The starting design is a 125-residue nanobody that sits on ferrous iron transport protein A from Eubacteriales, holding on mainly through CDR3, with help from CDR2. All the structures and binding outcomes here come from computational prediction, and none has been measured.

Target sequence: MKENLHATKKANALCDLKKGQFGCVNGLDSSEGMNRRLQDIGLIEGTTVECVQLSPGGELAAYLVRGAVMALRTEDAAKVYINKM

Starting nanobody: QVQLVESGGGSVQAGGSLRLSCAASGSTSSVYAYGWFRQAPGKEREGVAALIIAPGYPYYADSVKGRFTVSLDNAKNTVYLQMNSLKPEDTALYYCAAATDSMFVVGRPSSYDYWGQGTQVTVSA

The predicted pose of the binder on its target:
Amino acid sequence: MKENLHATKKANALCDLKKGQFGCVNGLDSSEGMNRRLQDIGLIEGTTVECVQLSPGGELAAYLVRGAVMALRTEDAAKVYINKM
Amino acid sequence: QVQLVESGGGSVQAGGSLRLSCAASGSTSSVYAYGWFRQAPGKEREGVAALIIAPGYPYYADSVKGRFTVSLDNAKNTVYLQMNSLKPEDTALYYCAAATDSMFVVGRPSSYDYWGQGTQVTVSA
């Protein structure tokens, strides 16, 4: 069952999640100030995140993080690296 | 600059309903979410409901799910909070707020840049 965890290793970002998909935060690649903001809302390594909604244009998405709903633009979510679950 | 004016507060018996309104004006095209918050005496302000404008996603605190409904009339730039099956615990000053930062936590007051004056809701047993 666990053998597939090593078969396809590629960098994924939070913005790659579709509605209903889950990821685990793996790193942040923004400015120091923006990374601090992301960490303050719960986007720290090891945190599970679910995409709960996408805007029709794809420019903003809503995520469930530690029981709180938050929103990010695609460009900001692209800097949050995840492992898809 | 966004200006927010609440109305519709009042007194009602438990089990009753009220509809709050929040008229938004100014730079409303820059708003990513409208939120409803409440504060009872001696308690911290808490998020009640919110609407993320695009994607049009409603959020509700667990304590009000199924009883409260948030909506937006885009033509009037007016946000509504329909409150049904009211309980004495819902007694509070209710605030409308607007988030103009594209990164925000929906139920967190510090994510909201603009605030109304509040409207009192009192629910008697």
């Amino acid at each position: 069952m666990k053998e597939n965890l090593h078969a396809t290793k590629k960098a994924n970002a939070l913005c790659d999640l579709k509605k209903g998909q889950f990821g685990c935060v793996n790193g942040l690649d923004s400015s120091e100030g923006m990374n601090r903001r992301l960490q303050d809302i719960g986007l720290i390594e090891g945190t599970t995140v679910e995409c709960v909604q996408l805007s029709p244009g794809g420019e903003l998405a809503a995520y469930l993080v530690r029981g709180a709903v938050m929103a990010l633009r695609t460009e900001d979510a692209a800097k949050v690296y995840i492992n898809k679950m | 600059q966004v200006q927010l004016v609440e109305s519709g507060g009042g007194s009602v018996q438990a089990g009753g309903s009220l509809r709050l309104s929040c008229a938004a004006s100014g730079s409303t095209s820059s708003v990513y979410a409208y939120g409803w918050f409440r504060q009872a005496p001696g308690k911290e302000r808490e998020g009640v409901a919110a609407l993320i404008i695009a994607p049009g996603y409603p959020y509700y605190a667990d304590s009000v799910k199924g009883r409260f409904t948030v909506s937006l009339d885009n033509a009037k730039n007016t946000v509504y909070l329909q409150m049904n099956s009211l309980k004495p615990e819902d007694t509070a000053l209710y605030y409308c707020a607007a988030a103009t930062d594209s990164m925000f936590v929906v139920g967190r007051p510090s994510s909201y840049d603009y605030w109304g004056q509040g409207t009192q809701v009192t629910v008697s047993a």

Numbering is sequential along each chain, with no antibody scheme applied. In CDR3, Met103 lies among the target's Met34, Arg37, Leu38, Ile41 and Leu72, a largely greasy patch where a helix meets a strand. The binder's Phe104 and Val106 form backbone hydrogen bonds with that strand at Ala71 and Val69, while Val105 leans on the target's Ile41. Nearby, the binder's Asp101 forms a salt bridge with the target's Arg37, and Ser102 hydrogen-bonds to the target's Arg73.

In CDR2, Pro55 rests on the target's Gln53, Leu54 and Ser55. Its neighbour Tyr57 covers the target's Val52, Gln53 and Val69, and Tyr59 also reaches Val69. This design is the first baseline, meaning the best design so far.

## Trial 1: A54S, G56D

For the A54S, G56D variant, we'd expect stronger binding than the baseline's, so both substitutions carry forward. In CDR2, Ser54 grazes the target's Ser55 and Leu60 as alanine did, and now Pro56 too. Asp56 brushes the target's Gln53 where glycine had no steady contact, and the binder's Pro55 gains the target's Leu60. The loop may sit more snugly, though neither substitution can be credited alone.

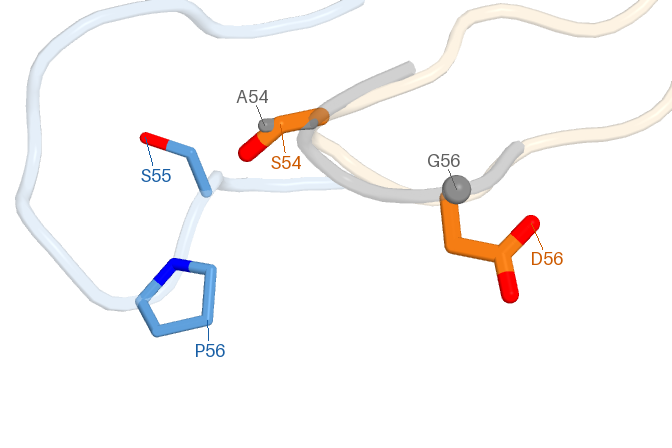
A54S and G56D near the target's Ser55 and Pro56, with old side chains gray, new ones orange and target residues blue. Each close-up shows one of several predicted models, with close polar atoms joined by dashes; the text follows the consensus of the predictions, so the two can differ.

## Trial 2: V31I, Y32K, M103Y, F104L

After V31I, Y32K, M103Y and F104L, the interface is plausibly much less stable. Tyr103 hydrogen-bonds to the backbone of the target's Arg37 but loses methionine's packing on Met34 and Ile41. Leu104 keeps the backbone bond to the target's Ala71 without packing against it. In CDR1, position 31 makes no steady contact either way, and Lys32 loses tyrosine's light contacts. Reduced nonpolar packing is a possible cause.

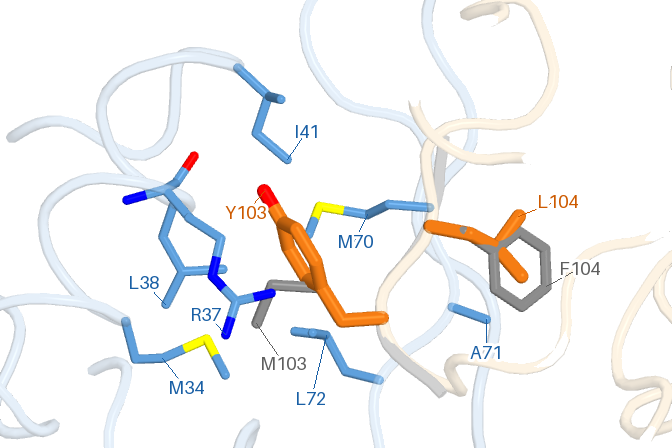
M103Y and F104L with the target's Met34, Arg37, Ile41 and Ala71.

## Trial 3: Y32L, I52V, P55D, D101L

The predicted effect of Y32L, I52V, P55D and D101L is strongly detrimental. The variant cannot be placed reliably, so only the old contacts offer clues. Leu101 cannot form the salt bridge to the target's Arg37, and Asp55 puts a charge where proline lay against the target's Leu54 and Leu60. The binder's Tyr32 and Ile52 had only glancing contacts.

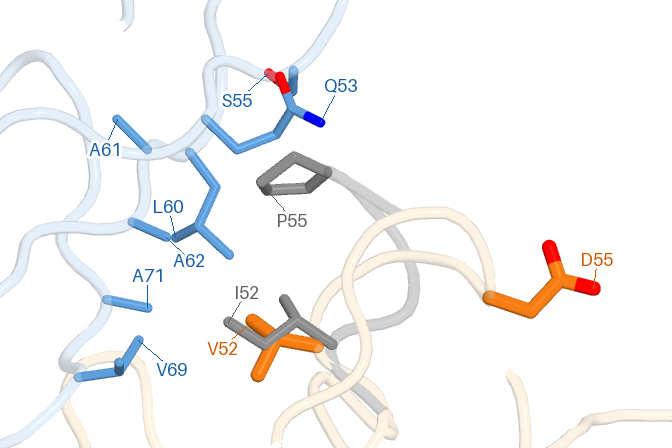
P55D and I52V laid onto the earlier design's pose, near the target's Gln53, Leu60 and Ala62.

## Trial 4: D56Q, M103D, V105I, V106Y

There is reason to expect that D56Q, M103D, V105I and V106Y together make binding much weaker. No dependable arrangement emerges. Asp103 is a suspect, since burying a carboxylate in methionine's greasy site is costly, but Tyr106 also adds considerable bulk beside the target's Val69. Any effect of Gln56 or Ile105 is hidden.

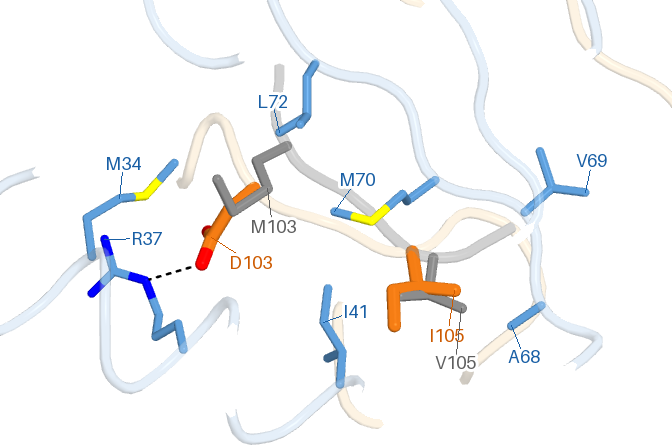
M103D and V105I with the target's Met34, Ile41, Met70 and Leu72.

## Trial 5: P55V, P58T, V105I, V106I

With P55V, P58T, V105I and V106I, we'd expect binding to beat the baseline's, and all four carry forward. Val55 keeps most of proline's contacts, while position 58 still has no steady ones. Ile105 and Ile106 retain the valines' contacts with the target's Ile41 and Val69, including the backbone bond.

The binder's Asp56 now packs against the target's Gln53 and makes a backbone hydrogen bond with it, while Tyr57 lets go of that residue. Removing two prolines may let CDR2 settle differently, and isoleucine adds nonpolar surface while keeping the beta branching that suits a strand.

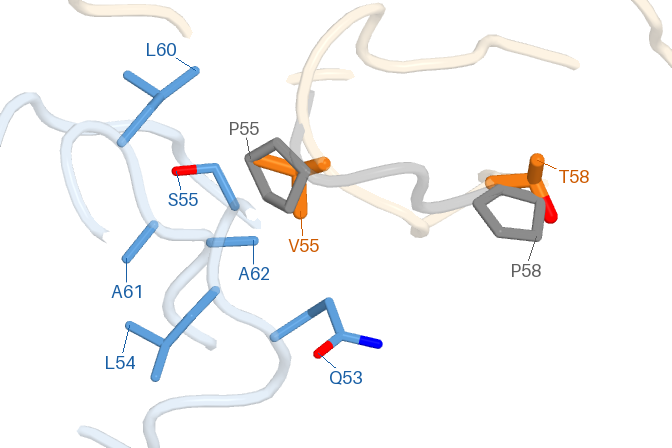
P55V and P58T with the target's Gln53, Leu54, Ser55 and Leu60.

## Trial 6: S54A, M103D

The interface after S54A and M103D is plausibly far less stable. Ala54 keeps serine's faint contacts, though the binder's Asp56 loses the target's Gln53. Asp103 abandons the target's Met34, Arg37, Leu38 and Ile41. It gains a hydrogen bond to the backbone of Arg73 but lies close to the target's Asp76. Lost hydrophobic packing and repulsion between like charges probably both contribute.

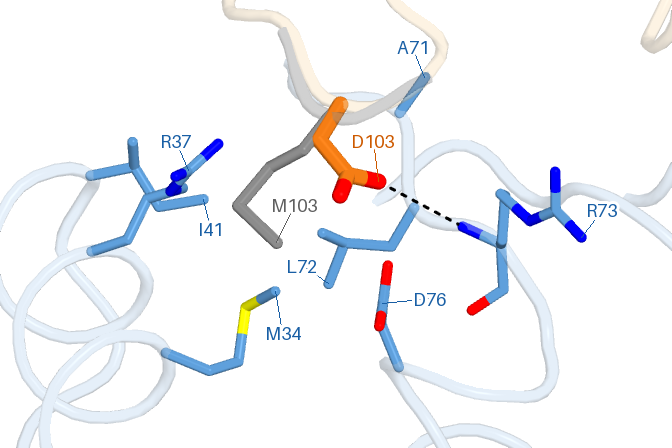
M103D with the target's Met34, Ile41, Arg73 and Asp76.

## Trial 7: I52F, I106L

I52F and I106L have a strongly unfavorable predicted effect. Phe52 packs on the target's Leu60, Ala61, Ala62 and Ala71, a surface isoleucine only skimmed, and Leu106 keeps both the backbone bond and the packing at the target's Val69. However, the binder's Asp56 loses the target's Gln53. The ring might displace CDR2, or leucine might suit the strand less well, but the contacts don't clearly explain so large a drop.

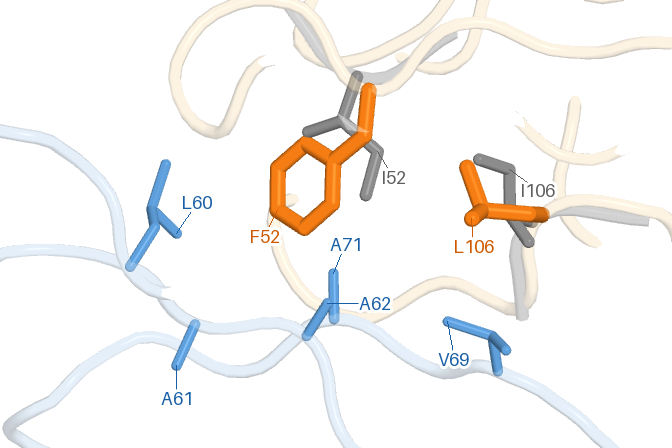
I52F and I106L with the target's Leu60, Ala62, Val69 and Ala71.

## Trial 8: V55I, D101R, M103F, F104G

We have reason to expect that V55I, D101R, M103F and F104G greatly weaken binding. Ile55 adds the target's Ala61, and Phe103 keeps the main contacts of methionine. Arg101, however, loses the salt bridge, as it now shares the charge of the target's Arg37. Gly104 keeps its backbone bond but has no side chain to lay on the target's Ala71, and the binder's Ile106 stops packing on the target's Val69. These losses may outweigh what is preserved.

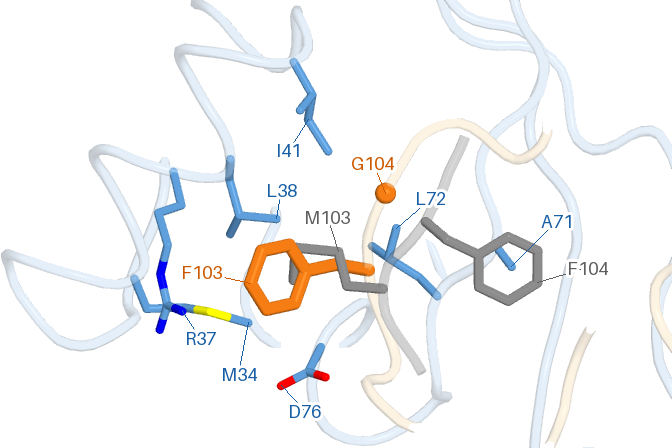
M103F and F104G with the target's Arg37, Ile41, Ala71 and Leu72.

## Trial 9: Y32T, Y57R, F104A, I106W

For the variant carrying Y32T, Y57R, F104A and I106W, expected binding falls far below the baseline's, and its placement is uncertain. Three aromatic rings disappear, including those that covered the target's Val52, Val69 and Ala71. Trp106 also brings a very large side chain to the strand pairing. Any of these changes could be responsible.

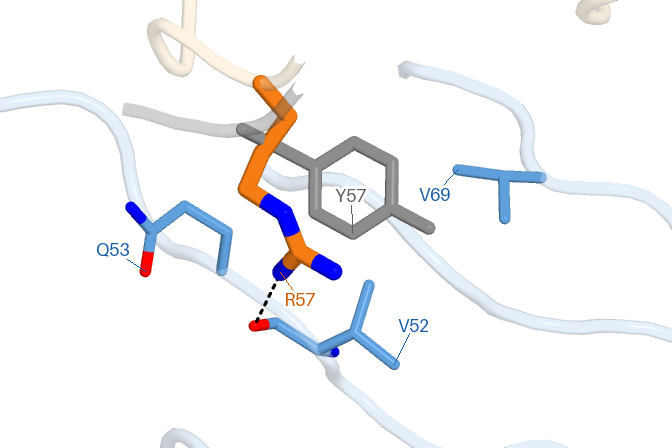
Y57R with the target's Val52, Gln53 and Val69.

## Trial 10: Y57I, I105T

Y57I and I105T leave an interface that is plausibly less stable. Ile57 packs on the target's Gln53 instead of Val52 and Val69, while the binder's Val55 and Asp56 lose Gln53. The smaller, more polar Thr105 merely brushes the target's Ile41, where isoleucine packed. Both substitutions seem to uncover nonpolar target surface.

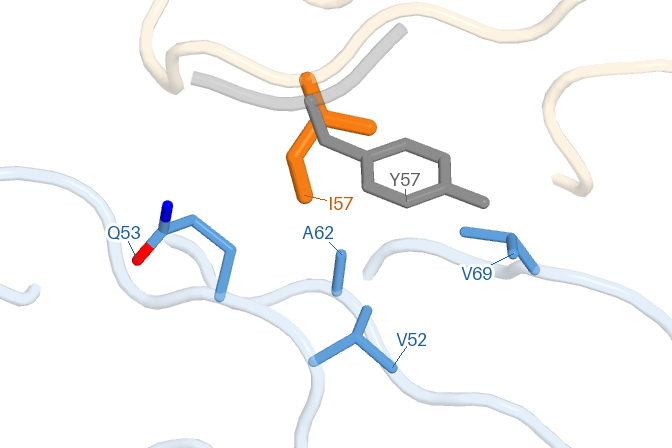
Y57I with the target's Val52, Gln53 and Val69.

## Trial 11: I52D, F104R

The effect of I52D and F104R is predicted to be roughly neutral, and the baseline stays. Position 52 remains only loosely involved. Arg104 preserves both the backbone bond and the packing on the target's Ala71, perhaps using the aliphatic part of its side chain, so a ring appears dispensable here. The binder's Val55 trades the target's Gln53, Leu54 and Ser55 for Ala61 and Ala62.

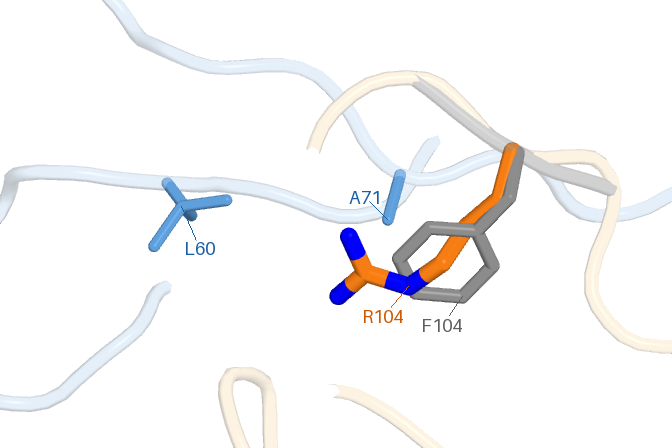
F104R with the target's Leu60 and Ala71.

## Trial 12: Y32L, Y57F

There are grounds to expect that Y32L and Y57F make binding much weaker. Leu32 packs on the target's Arg73, whereas tyrosine grazed Leu60. Phe57 keeps the target's Val52 and Val69 and adds Gln53, which the binder's Asp56 stops packing against. These small shifts don't account for the size of the predicted loss.

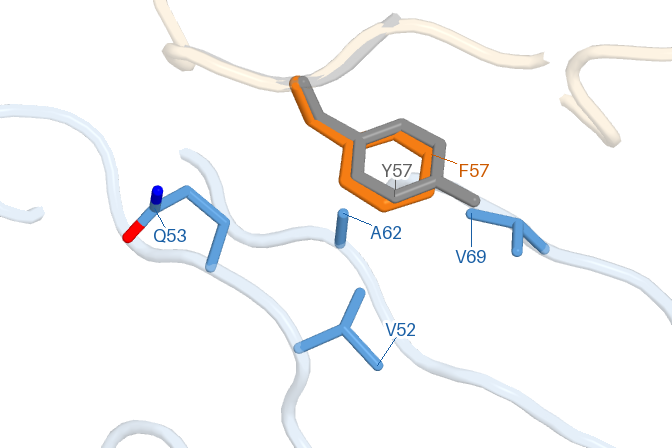
Y57F with the target's Val52, Gln53, Ala62 and Val69.

## Trial 13: Y57D, S102D

With Y57D and S102D, we'd expect far weaker binding than the baseline's, and no convincing complex forms in the prediction. The binder's Ser102 lay against the target's Arg73, so aspartate might look attractive there, but the target's Asp76 is also nearby. Asp57, meanwhile, replaces a ring covering two target valines with a short, charged group, probably a poor match.

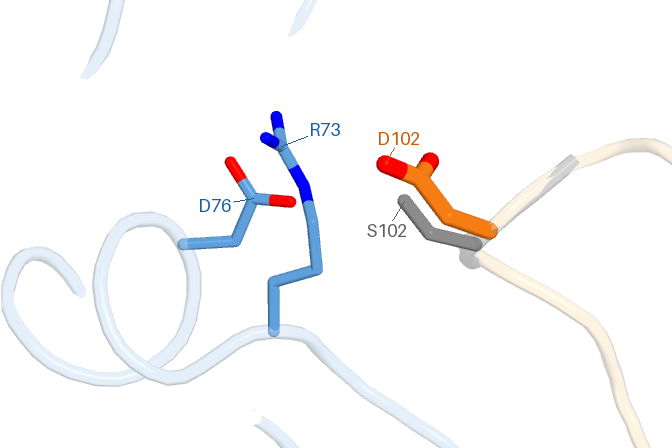
S102D with the target's Arg73 and Asp76.

## Trial 14: Y32F, I105K

After Y32F and I105K, the interface is plausibly much less stable. Phe32 packs on the target's Leu60, which tyrosine only brushed. Lys105 leaves the target's Ile41 for Ala68 and Met70. As with threonine earlier, a polar residue here gives up close contact with Ile41, although the missing hydroxyl at position 32 could matter too.

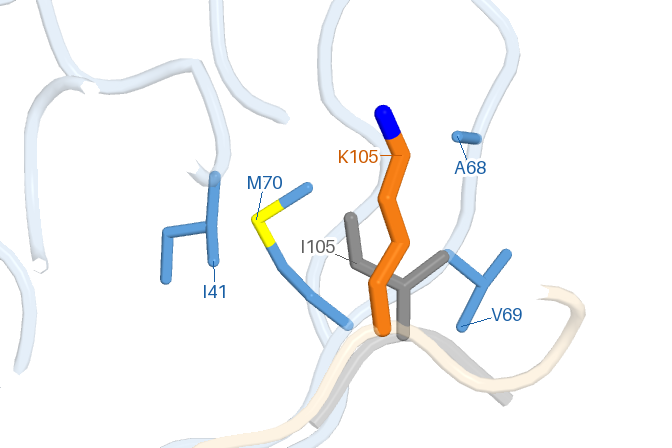
I105K with the target's Ile41, Ala68 and Met70.

## Trial 15: Y57K, D101W

The computed effect of Y57K and D101W is severely detrimental, leaving no trustworthy binding geometry. Lys57 removes the ring from the target's Val52 and Val69, and Trp101 removes the charge partner of the target's Arg37. Both loops lose an established contact, so the cost can't be divided between them.

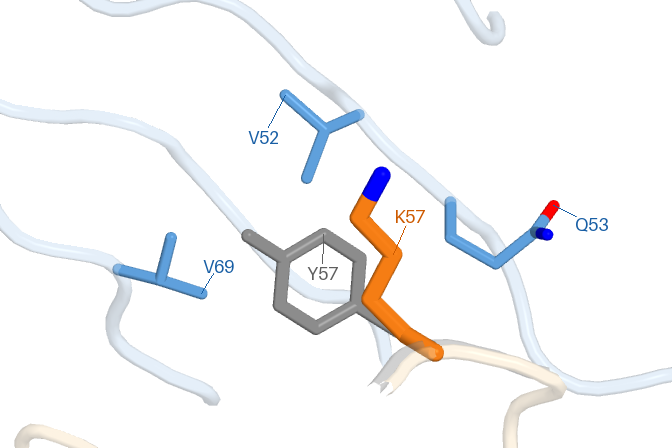
Y57K with the target's Val52, Gln53 and Val69.

## Trial 16: S54A, V55I

There is reason to expect that S54A and V55I weaken binding. Ala54 has the same light contacts as serine, and Ile55 keeps valine's while adding the target's Ala61. The only contact lost is the packing of the binder's Asp56 on the target's Gln53. This turn may be sensitive to small changes in shape, but the contacts say little more.

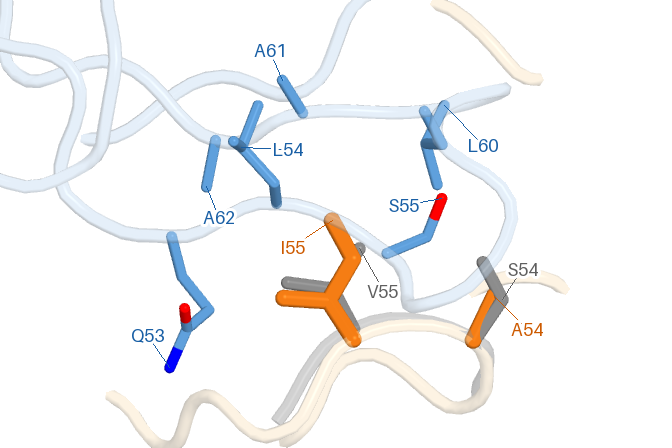
V55I and S54A with the target's Gln53, Ser55, Leu60 and Ala61.

## Trial 17: D56H, F104Y, I105M, I106L

For the D56H, F104Y, I105M, I106L variant, we'd expect binding to be much weaker than the baseline's, with its position on the target unresolved. The three CDR3 substitutions look conservative, but they alter the whole segment that pairs with the target's strand and remove two beta-branched residues. His56 also replaces the residue that held the target's Gln53. No single cause stands out.

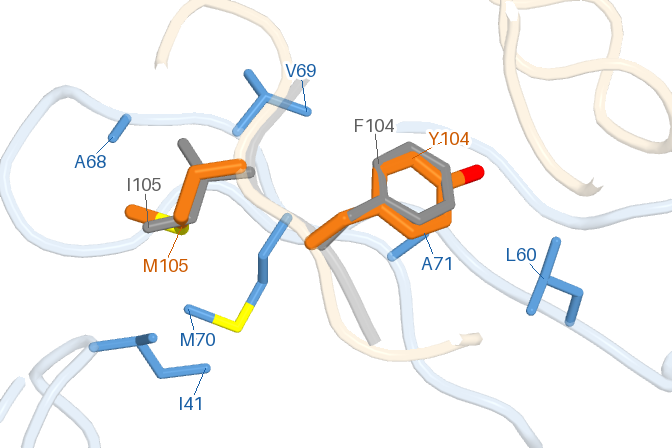
F104Y and I105M with the target's Ile41, Met70 and Ala71.

## Trial 18: M103F, G107S

The interface after M103F and G107S is plausibly more stable, and both join the baseline. Phe103 keeps the target's Met34, Arg37, Leu38, Ile41 and Leu72, and exchanges Asp76 for Met70, which the binder's Ile105 now packs on too. The ring may fill this hydrophobic site more fully, which would suggest that its companions caused the drop in trial 8. Ser107, like glycine, has no steady target contact, but could help by stiffening the loop.

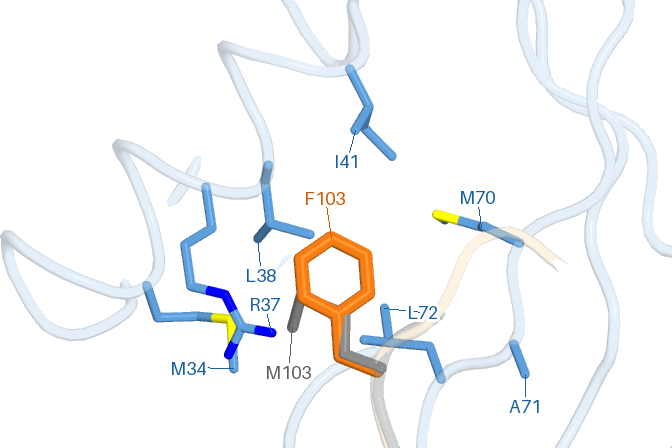
M103F with the target's Met34, Leu38, Ile41, Met70 and Leu72.

## Trial 19: Y57F, F103R, I106P, R108N

Y57F, F103R, I106P and R108N have a strongly detrimental predicted effect, and the variant cannot be positioned with confidence. Arg103 would bring positive charge into the greasy site beside the target's Arg37. Pro106 lacks the backbone NH used in strand pairing, which could disrupt the bond to the target's Val69. Phe57 loses a hydroxyl, and Asn108 replaces a residue that only grazed the target's Ile41.

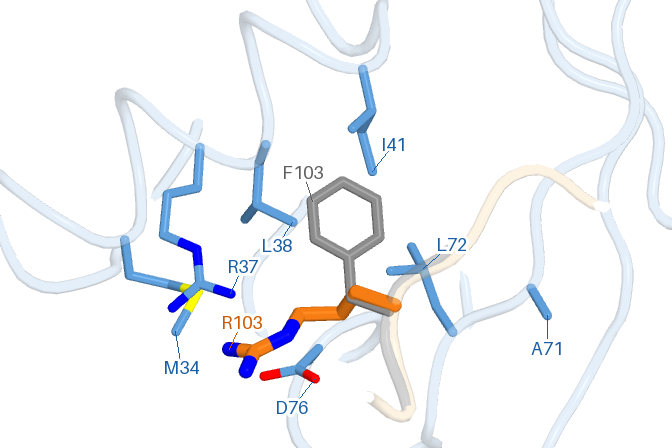
F103R with the target's Met34, Arg37, Ile41 and Leu72.

## The resulting design and what the target wants

The best design is the one from trial 18, carrying A54S, P55V, G56D, P58T, M103F, V105I, V106I and G107S. Its interface is modelled with confidence, and its predicted binding is far better than the starting design's.

Final nanobody: QVQLVESGGGSVQAGGSLRLSCAASGSTSSVYAYGWFRQAPGKEREGVAALIISVDYTYYADSVKGRFTVSLDNAKNTVYLQMNSLKPEDTALYYCAAATDSFFIISRPSSYDYWGQGTQVTVSA

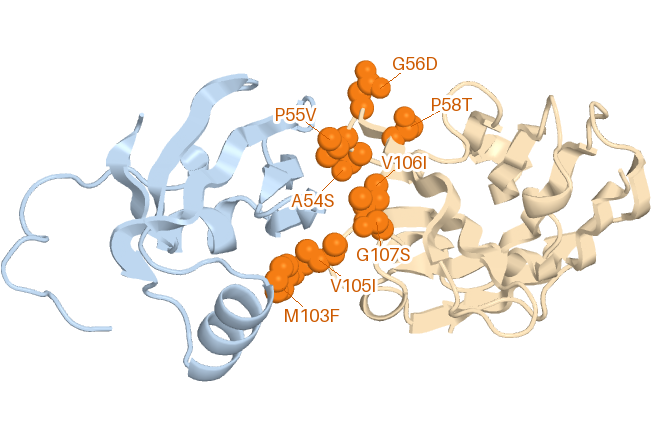
The whole final complex, with the target pale blue, the binder pale orange and side chains that differ from the start as orange spheres.

Because substitutions always came in groups, preferences at single positions are inferences. In CDR3, the predictions favor phenylalanine or methionine at 103, filling the site around the target's Met34, Leu38, Ile41 and Leu72. They favor backbone pairing from 104 and 106 to the target's Ala71 and Val69, with phenylalanine or possibly arginine at 104, and isoleucine or valine at 105 and 106. Aspartate at 101 suits the target's Arg37, with serine at 102 beside Arg73.

In CDR2, they favor tyrosine at 57 over the target's Val52 and Val69, together with Ser54, Val55 and Asp56 along the target's stretch from Gln53 to Leu60. Tyr32 in CDR1 is also worth keeping despite its slight contact, since every variant that replaced it is predicted to bind much worse.

The predictions argue against charge at 57, 103 or 105, losing the acid at 101, and placing leucine, proline or an aromatic ring at 106. Above all, they favor keeping the strand pairing and salt bridge while refining the nonpolar fit around them.